The target is an acyl carrier protein from Streptomyces: MEQNEILENILEFLAKMPGWRGEVTADTQVLDTGQLDSLGIITLMSYIEDSLKVSIPESEFRFERFSTPRSIADLVQENSDGPVVA

The starting binder is a nanobody: QVQLQESGGGLVQAGGSLRLSCVASGRDQQYVRGVWFRQAPGKERKFVAAILIMNNVTAESVKGRFTISRDNAKNTVHLQMNSLKPEDTAVYYCHSMTHVRDYDYWGKGTQVTVSS

Structure prediction before any mutation:
């Protein structure tokens, strides 16, 4: 899966989150604004496994990697060669 | 709609163990997923552990002491809590992670009290 395709899926997911206001772009600081909290991160990880078929192992899990949609997409792409999610 | 029911809380002495359960109903899922949060009095709700399709995530403050697991046949997520400390005292909530529209949907919680 190409990085730009991953990024588009993440942006669409974030735009649908409850309480989300304003435009989301690849470089939006979603952690600093508080729009992506710990529940949001875990829900996003569940979405990534379920819809994008990528598992991010706990050893690579760091909240700072979720600072922008671009950094999230990079993290997903880095793990695209891992175990296949069923 | 998903319905969530937590159980297994109680009063326990420091060093003891408890096993929490979260039963989800109204779900048609191949793999039960879930997350536990806890809220101590006067504090915000904090992440404890999550079980996803392929992976588990556990908060650093409880890593090695708490273990999350699931029973797909019973649509249940469990939180095994060992080596309990007074700072683990809180109401423990489970949450389903199936859809964004469920984001604000929480169970009623189960009280865990750890005496020193």
């Amino acid at each position: 899966m190409e990085q730009n395709e991953i990024l588009e899926n993440i942006l669409e997911f974030l735009a649908k989150m409850p309480g989300w206001r304003g435009e989301v772009t690849a470089d939006t600081q979603v952690l600093d604004t508080g729009q992506l909290d710990s529940l949001g991160i875990i829900t996003l990880m569940s979405y990534i496994e379920d819809s994008l078929k990528v598992s991010i192992p706990e050893s690579e899990f760091r909240f700072e990697r979720f600072s922008t949609p671009r950094s999230i997409a990079d993290l997903v792409q880095e793990n695209s060669d891992g175990p296949v999610v069923a | 709609q998903v319905q969530l029911q937590e159980s297994g809380g109680g009063l326990v002495q420091a060093g003891g163990s408890l096993r929490l359960s979260c039963v989800a109903s109204g779900r048609d899922q191949q793999y039960v997923r879930g997350v536990w949060f806890r809220q101590a009095p006067g504090k915000e709700r904090k992440f404890v552990a999550a079980i996803l399709i392929m992976n588990n995530v556990t908060a650093e403050s409880v890593k090695g002491r708490f273990t999350i697991s699931r029973d797909n046949a019973k649509n249940t997520v469990h939180l095994q809590m060992n080596s309990l400390k007074p700072e683990d005292t809180a109401v423990y909530y489970c949450h389903s992670m199936t859809h964004v529209r469920d984001y604000d949907y929480w169970g009623k919680g189960t009280q865990v009290t750890v005496s020193s």

The site includes a helical stretch of the target where hydrophobic Leu39, Ile42 and Met45 lead to acidic Glu49 and Asp50, with Glu58 and Phe61 on one flank and Met17 and Pro18 on another. The nanobody meets it with its three binding loops, CDR1 to CDR3, and part of its framework. Numbering is sequential along each chain rather than by an antibody scheme, and every substitution is in the binder. Nothing here rests on binding measurements; all structures and outcomes are predicted. Each candidate is made from, and compared with, the best so far, called the working design.

Leu52 in CDR2 rests against the target's Met45, Ser46 and Glu49. Would ordering Leu52→Ile give us a better binder?

Prediction: No, a far worse one, with no dependable bound pose. Isoleucine is just as hydrophobic but branches closer to the backbone, so shape probably matters against this helix.

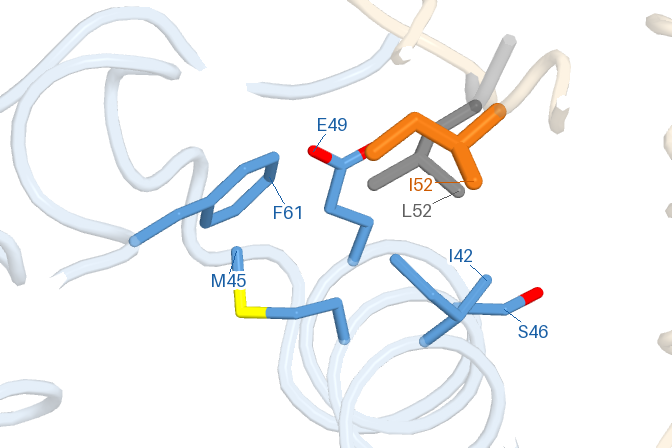
Leu52→Ile, with the old side chain gray, the new one orange, and target residues including Met45, Ser46 and Glu49 blue. Each close-up shows one of several predicted models, with close polar atoms joined by dashes; the description keeps to bonds found in a majority of the models.

Arg33 in CDR1 hydrogen-bonds to target Ser46 and forms a salt bridge with Asp50. Binder Ile53 touches target Glu49, Asp50 and Val85, its backbone bonding to Glu49. Would Arg33→Ser/Ile53→Val help or hurt?

Prediction: Hurt, severely, and the binder cannot be placed reliably. Losing the salt bridge is a plausible cause, though either substitution could contribute.

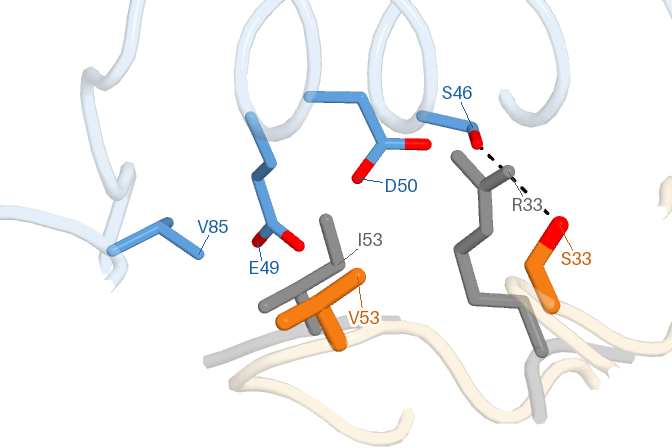
Arg33→Ser/Ile53→Val beside target Ser46, Glu49, Asp50 and Val85.

Val57 in CDR2 touches target Phe61. Tyr103 in CDR3 lies against target Met17, Pro18, Leu39 and Gly40, hydrogen-bonding to Asp37 and the Gly40 backbone. How would you characterise binding after Val57→Ser/Tyr103→His?

Prediction: Greatly impaired, with no convincing pose. Both positions become smaller and more polar, which may cost hydrophobic contact on both flanks.

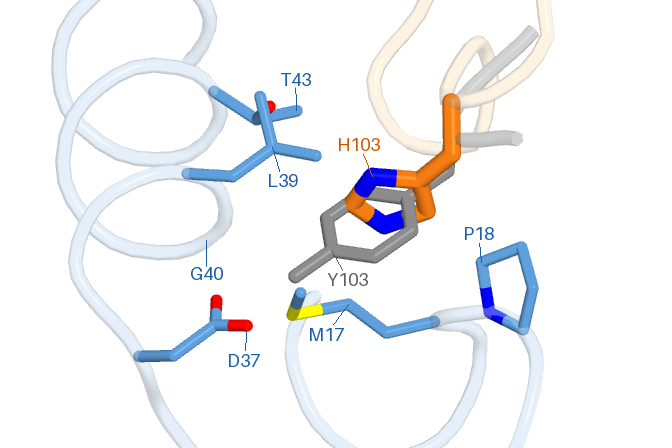
Tyr103→His near target Met17, Pro18, Asp37 and Leu39.

Binder Val57 reaches only target Phe61. Is Val57→Tyr expected to enhance affinity, reduce it or leave it alone?

Prediction: Enhance it, and this becomes the working design. Tyr57 meets target Met45, Glu58 and Phe61 and hydrogen-bonds to the Ile56 backbone, apparently filling space that valine leaves empty. Nearby, binder Asn55 gains hydrogen bonds to target Glu49 and binder Met54 reaches target Lys53, while binder Ile53 loses its packing.

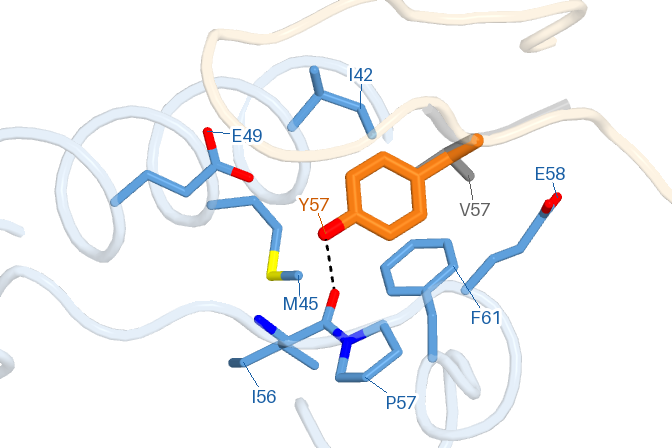
Val57→Tyr among target Met45, Ile56, Glu58 and Phe61.

Binder Ile53 now holds target Glu49 only through its backbone, and Asp104 in CDR3 just grazes target Pro18. Would Ile53→Lys/Asp104→Ile strengthen the modelled grip?

Prediction: Yes, and both substitutions join the working design. Their own contacts stay the same. Binder Phe47 gains target Phe63, while binder Met54 leaves target Lys53 and binder Tyr103 loses its bond to target Gly40. A more positive binder may suit this acidic site, but the contacts offer no clear explanation, and neither substitution can be credited alone.

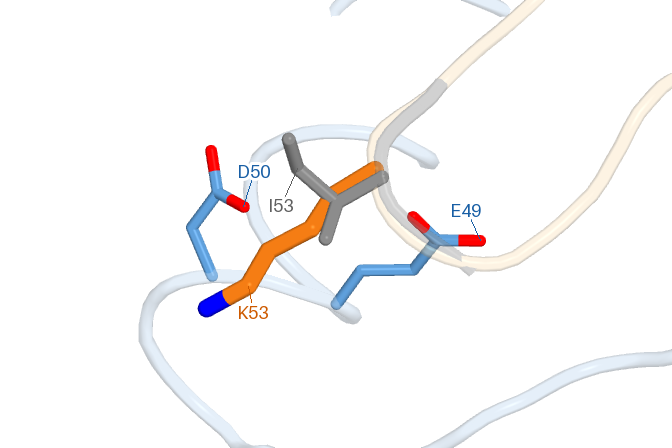
Ile53→Lys beside target Glu49 and Asp50.

Binder Tyr57 sits among target Met45, Glu58 and Phe61, and binder Tyr103 covers target Met17, Pro18 and Leu39. Is Tyr57→Met/Tyr103→Thr an improvement on the working design?

Prediction: No, a large step backward. Met57 touches target Ile42, Met45 and Phe61 but lacks the bond to Ile56. Thr103 makes no lasting contact, and binder His95 loses target Leu39. Removing both rings probably leaves too much surface uncovered.

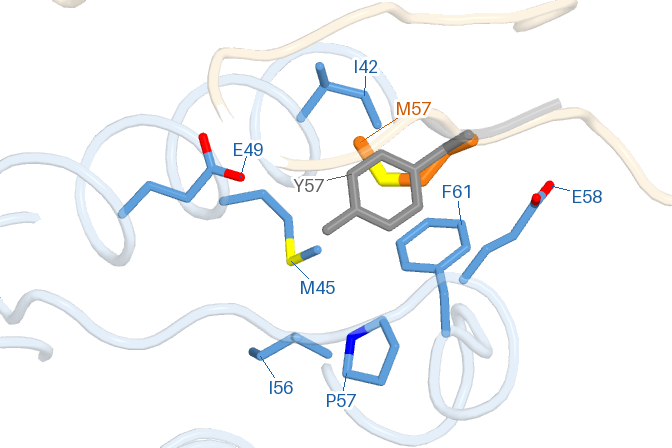
Tyr57→Met among target Ile42, Met45, Ile56 and Phe61.

Binder Leu52 contacts target Met45, Ser46 and Glu49, while Met97 in CDR3 contacts target Ile42 and Thr43. Would Leu52→Asp/Met97→Ala give us a better binder?

Prediction: No, a far worse one, without a trustworthy pose. Aspartate would put negative charge beside target Glu49, a likely penalty, although shortening binder residue 97 may add to it.

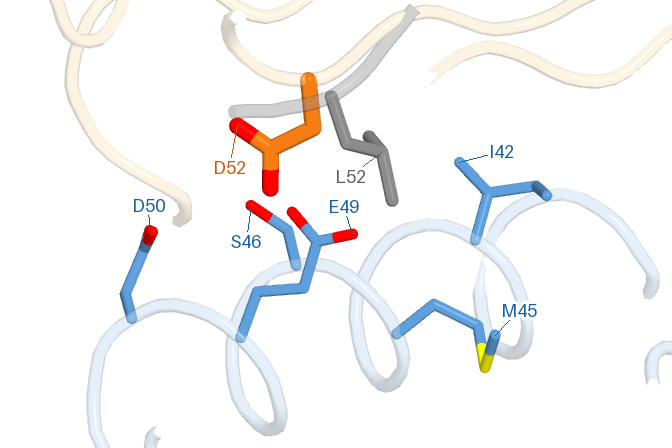
Leu52→Asp, overlaid on the earlier pose, near target Met45, Glu49 and Asp50.

Would Met97→Leu alone, changing the side chain that lies on target Ile42 and Thr43, help or hurt?

Prediction: Neither, really, so methionine stays. Leu97 only brushes target Leu39, Ile42 and Thr43, suggesting that close packing here contributes little.

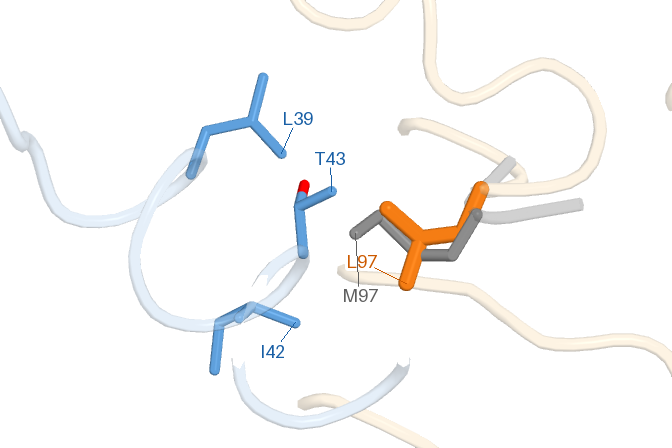
Met97→Leu beside target Leu39, Ile42 and Thr43.

Ala50 in CDR2 sits against target Ile42. How would you describe binding after Ala50→Ile?

Prediction: Greatly impaired. Ile50 still touches target Ile42, but binder Phe47, Leu52 and Met54 lose target Ile42, Ser46 and Ser55, respectively. The extra bulk seems to wedge the surfaces apart.

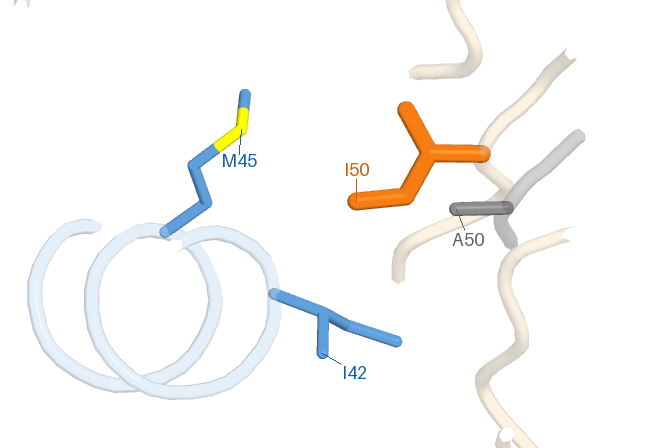
Ala50→Ile beside target Ile42 and Met45.

Asn56 in CDR2 scarcely reaches target Glu58, while binder Tyr103 covers target Met17, Pro18 and Leu39. Is Asn56→Met/Tyr103→Phe expected to be affinity-enhancing, affinity-reducing or neutral?

Prediction: About neutral, and it is not kept. Met56 stays marginal, and Phe103 settles against target Leu39 and Thr43. The tyrosine hydroxyl appears dispensable, at least in this pairing.

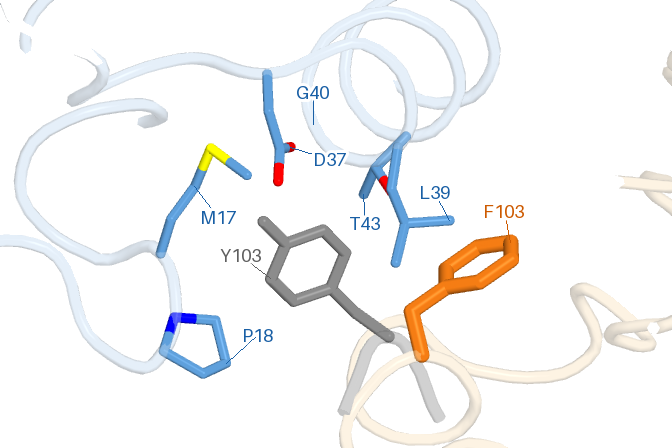
Tyr103→Phe near target Met17, Pro18, Leu39 and Thr43.

Met54 in CDR2 touches target Ser55 and makes a backbone hydrogen bond to Glu49. Would Met54→Tyr tighten the modelled grip?

Prediction: No, it weakens it. Tyr54 keeps the backbone bond but leans on target Glu49 instead of Ser55. A flexible chain may fit this edge better than a rigid ring.

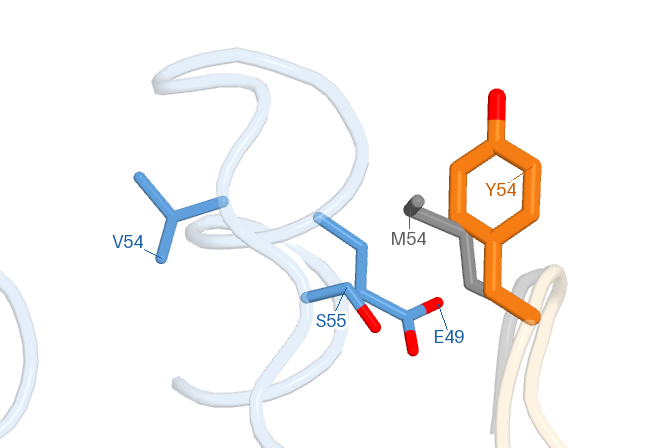
Met54→Tyr beside target Glu49, Val54 and Ser55.

Binder Tyr57 contacts target Met45, Glu58 and Phe61 and bonds to the Ile56 backbone. Does Tyr57→Ala improve on the working design?

Prediction: No, it is a long step backward, and no reliable pose emerges. Alanine offers neither ring nor hydroxyl, and this single substitution suggests that Tyr57 is an anchor.

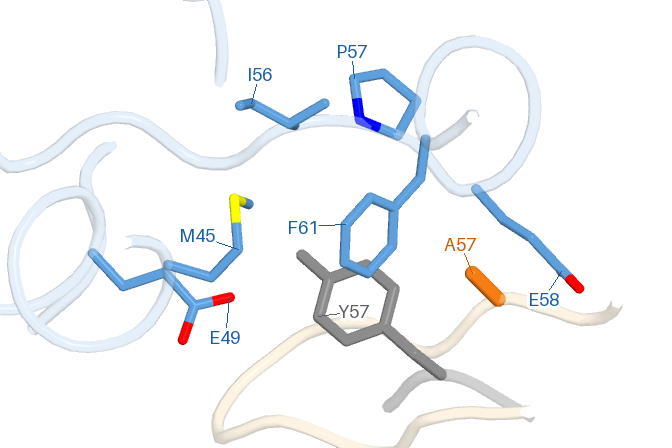
Tyr57→Ala among target Met45, Ile56, Glu58 and Phe61.

Asn55 in CDR2 hydrogen-bonds to target Glu49 and Ser55, and binder Met97 lies on target Ile42 and Thr43. Would ordering Asn55→Gly/Met97→Phe get us a better binder?

Prediction: No, a roughly equivalent one, so the working design stands. Gly55 retains the backbone bond to target Glu49, and Phe97 shifts to target Ser46. Binder Phe47 gains target Phe61 as binder Tyr103 loses target Met17. The old side chains may matter little, or gains may offset losses.

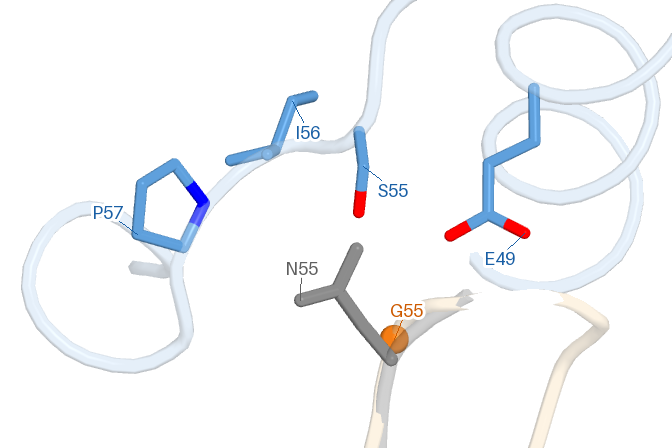
Asn55→Gly near target Glu49, Ser55, Ile56 and Pro57.

Binder Arg33 pairs with target Asp50, and binder Tyr103 spans target Met17, Pro18 and Leu39. Would Arg33→His/Tyr103→Val help or hurt?

Prediction: Hurt. His33 touches target Ser46 but makes no salt bridge, and Val103 finds no stable partner. Either loss could explain the decline.

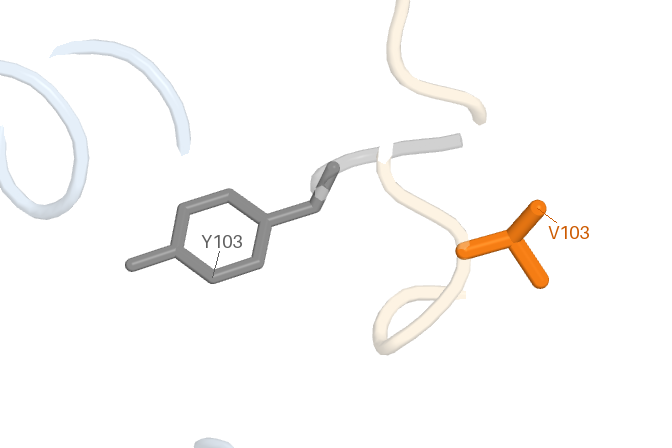
Tyr103→Val, with the earlier binder overlaid on the new pose and no target residue close enough to draw.

Binder Tyr57 lies against target Met45, Glu58 and Phe61, and binder Tyr103 against target Met17, Pro18 and Leu39. What becomes of binding with Tyr57→Glu/Tyr103→Asn?

Prediction: It is severely impaired, leaving the pose uncertain. Polar replacements probably suit these hydrophobic patches poorly, and the glutamate may also repel target Glu58.

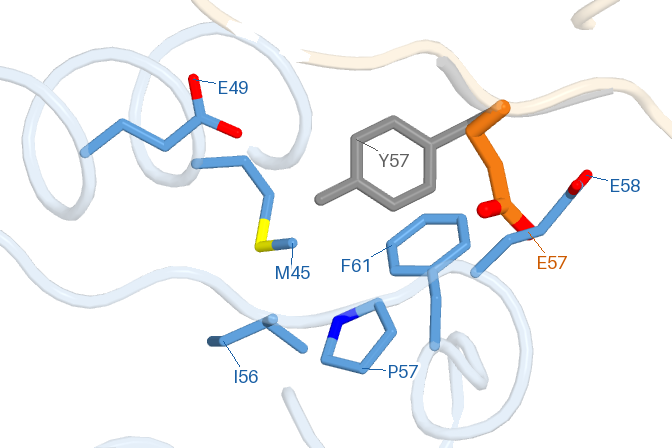
Tyr57→Glu, overlaid on the earlier pose, near target Met45, Glu49, Glu58 and Phe61.

Starting from those same contacts, is Tyr57→Phe/Tyr103→Leu expected to raise affinity, lower it or leave it unchanged?

Prediction: Lower it. Phe57 keeps the ring's packing but loses the hydrogen bond to target Ile56, while Leu103 touches target Leu39 and Thr43. The missing hydroxyl at 57, the missing ring at 103, or both may be responsible.

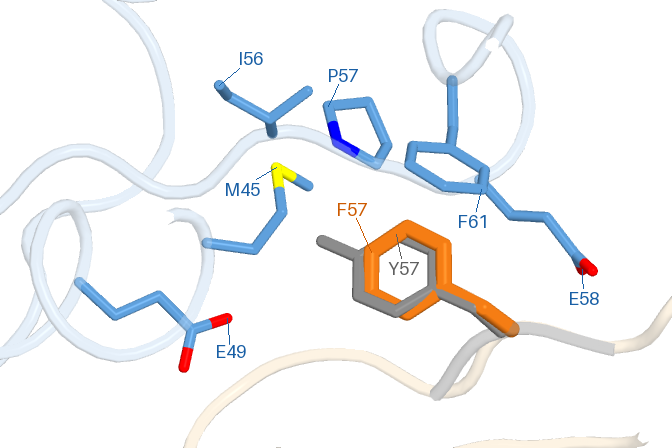
Tyr57→Phe among target Met45, Ile56, Glu58 and Phe61.

Val100 in CDR3 lightly brushes target Phe13 and Pro18. Would Val100→Ala strengthen the modelled grip?

Prediction: No, binding stays roughly where it is, and valine remains. Ala100 has no persistent contact, but there is apparently little to lose here.

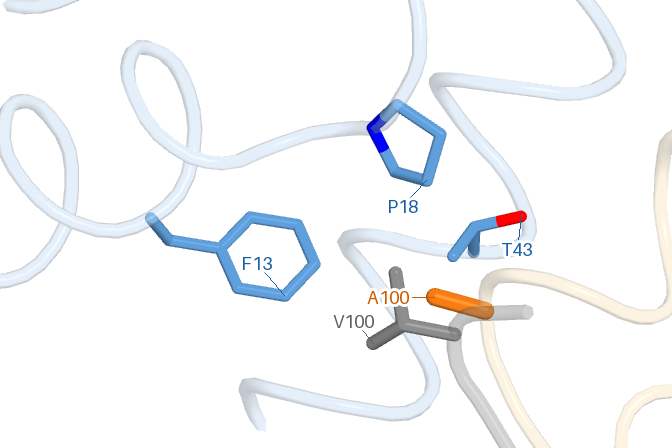
Val100→Ala near target Phe13, Pro18 and Thr43.

The best design overall carries Ile53→Lys/Val57→Tyr/Asp104→Ile and is predicted to be far better than the start, with a confidently modelled interface: QVQLQESGGGLVQAGGSLRLSCVASGRDQQYVRGVWFRQAPGKERKFVAAILKMNNYTAESVKGRFTISRDNAKNTVHLQMNSLKPEDTAVYYCHSMTHVRDYIYWGKGTQVTVSS

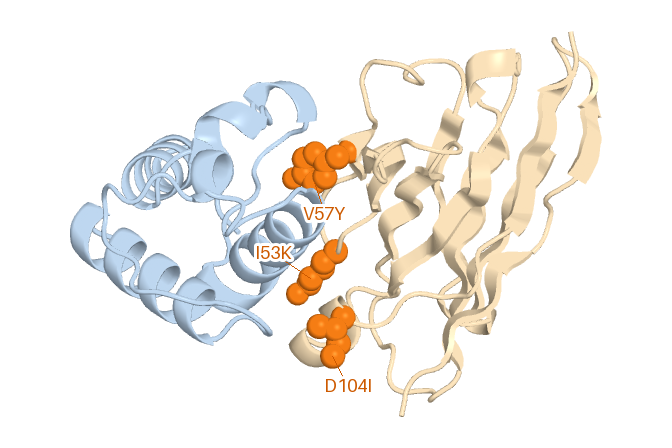
The final complex, with the target pale blue, the binder pale orange and the side chains that differ from the start as orange spheres.

What, then, does this target want? The predictions favor tyrosine at binder position 57, with its ring against target Met45, Glu58 and Phe61 and a hydrogen bond to the Ile56 backbone. Elsewhere in CDR2 they favor a small alanine at 50, leucine at 52 and methionine over tyrosine at 54, with the backbone of residues 53 to 55 holding target Glu49. Binder Lys53 and Ile104 are favored as a pair.

At binder position 103, tyrosine or phenylalanine appears best over target Leu39, and binder Arg33 seems worth keeping opposite target Asp50, though both inferences come from paired substitutions. Framework Phe37, Phe47 and Trp106 cover the target's Leu39 and Ile42 patch but remain untested. Binder positions 55, 56, 97 and 100 tolerate some change without benefit.

The predictions argue against bulk at 50, branching near the backbone at 52, trading the rings at 57 and 103 for small or polar side chains, and probably placing negative charge beside the target's Glu49 or Glu58.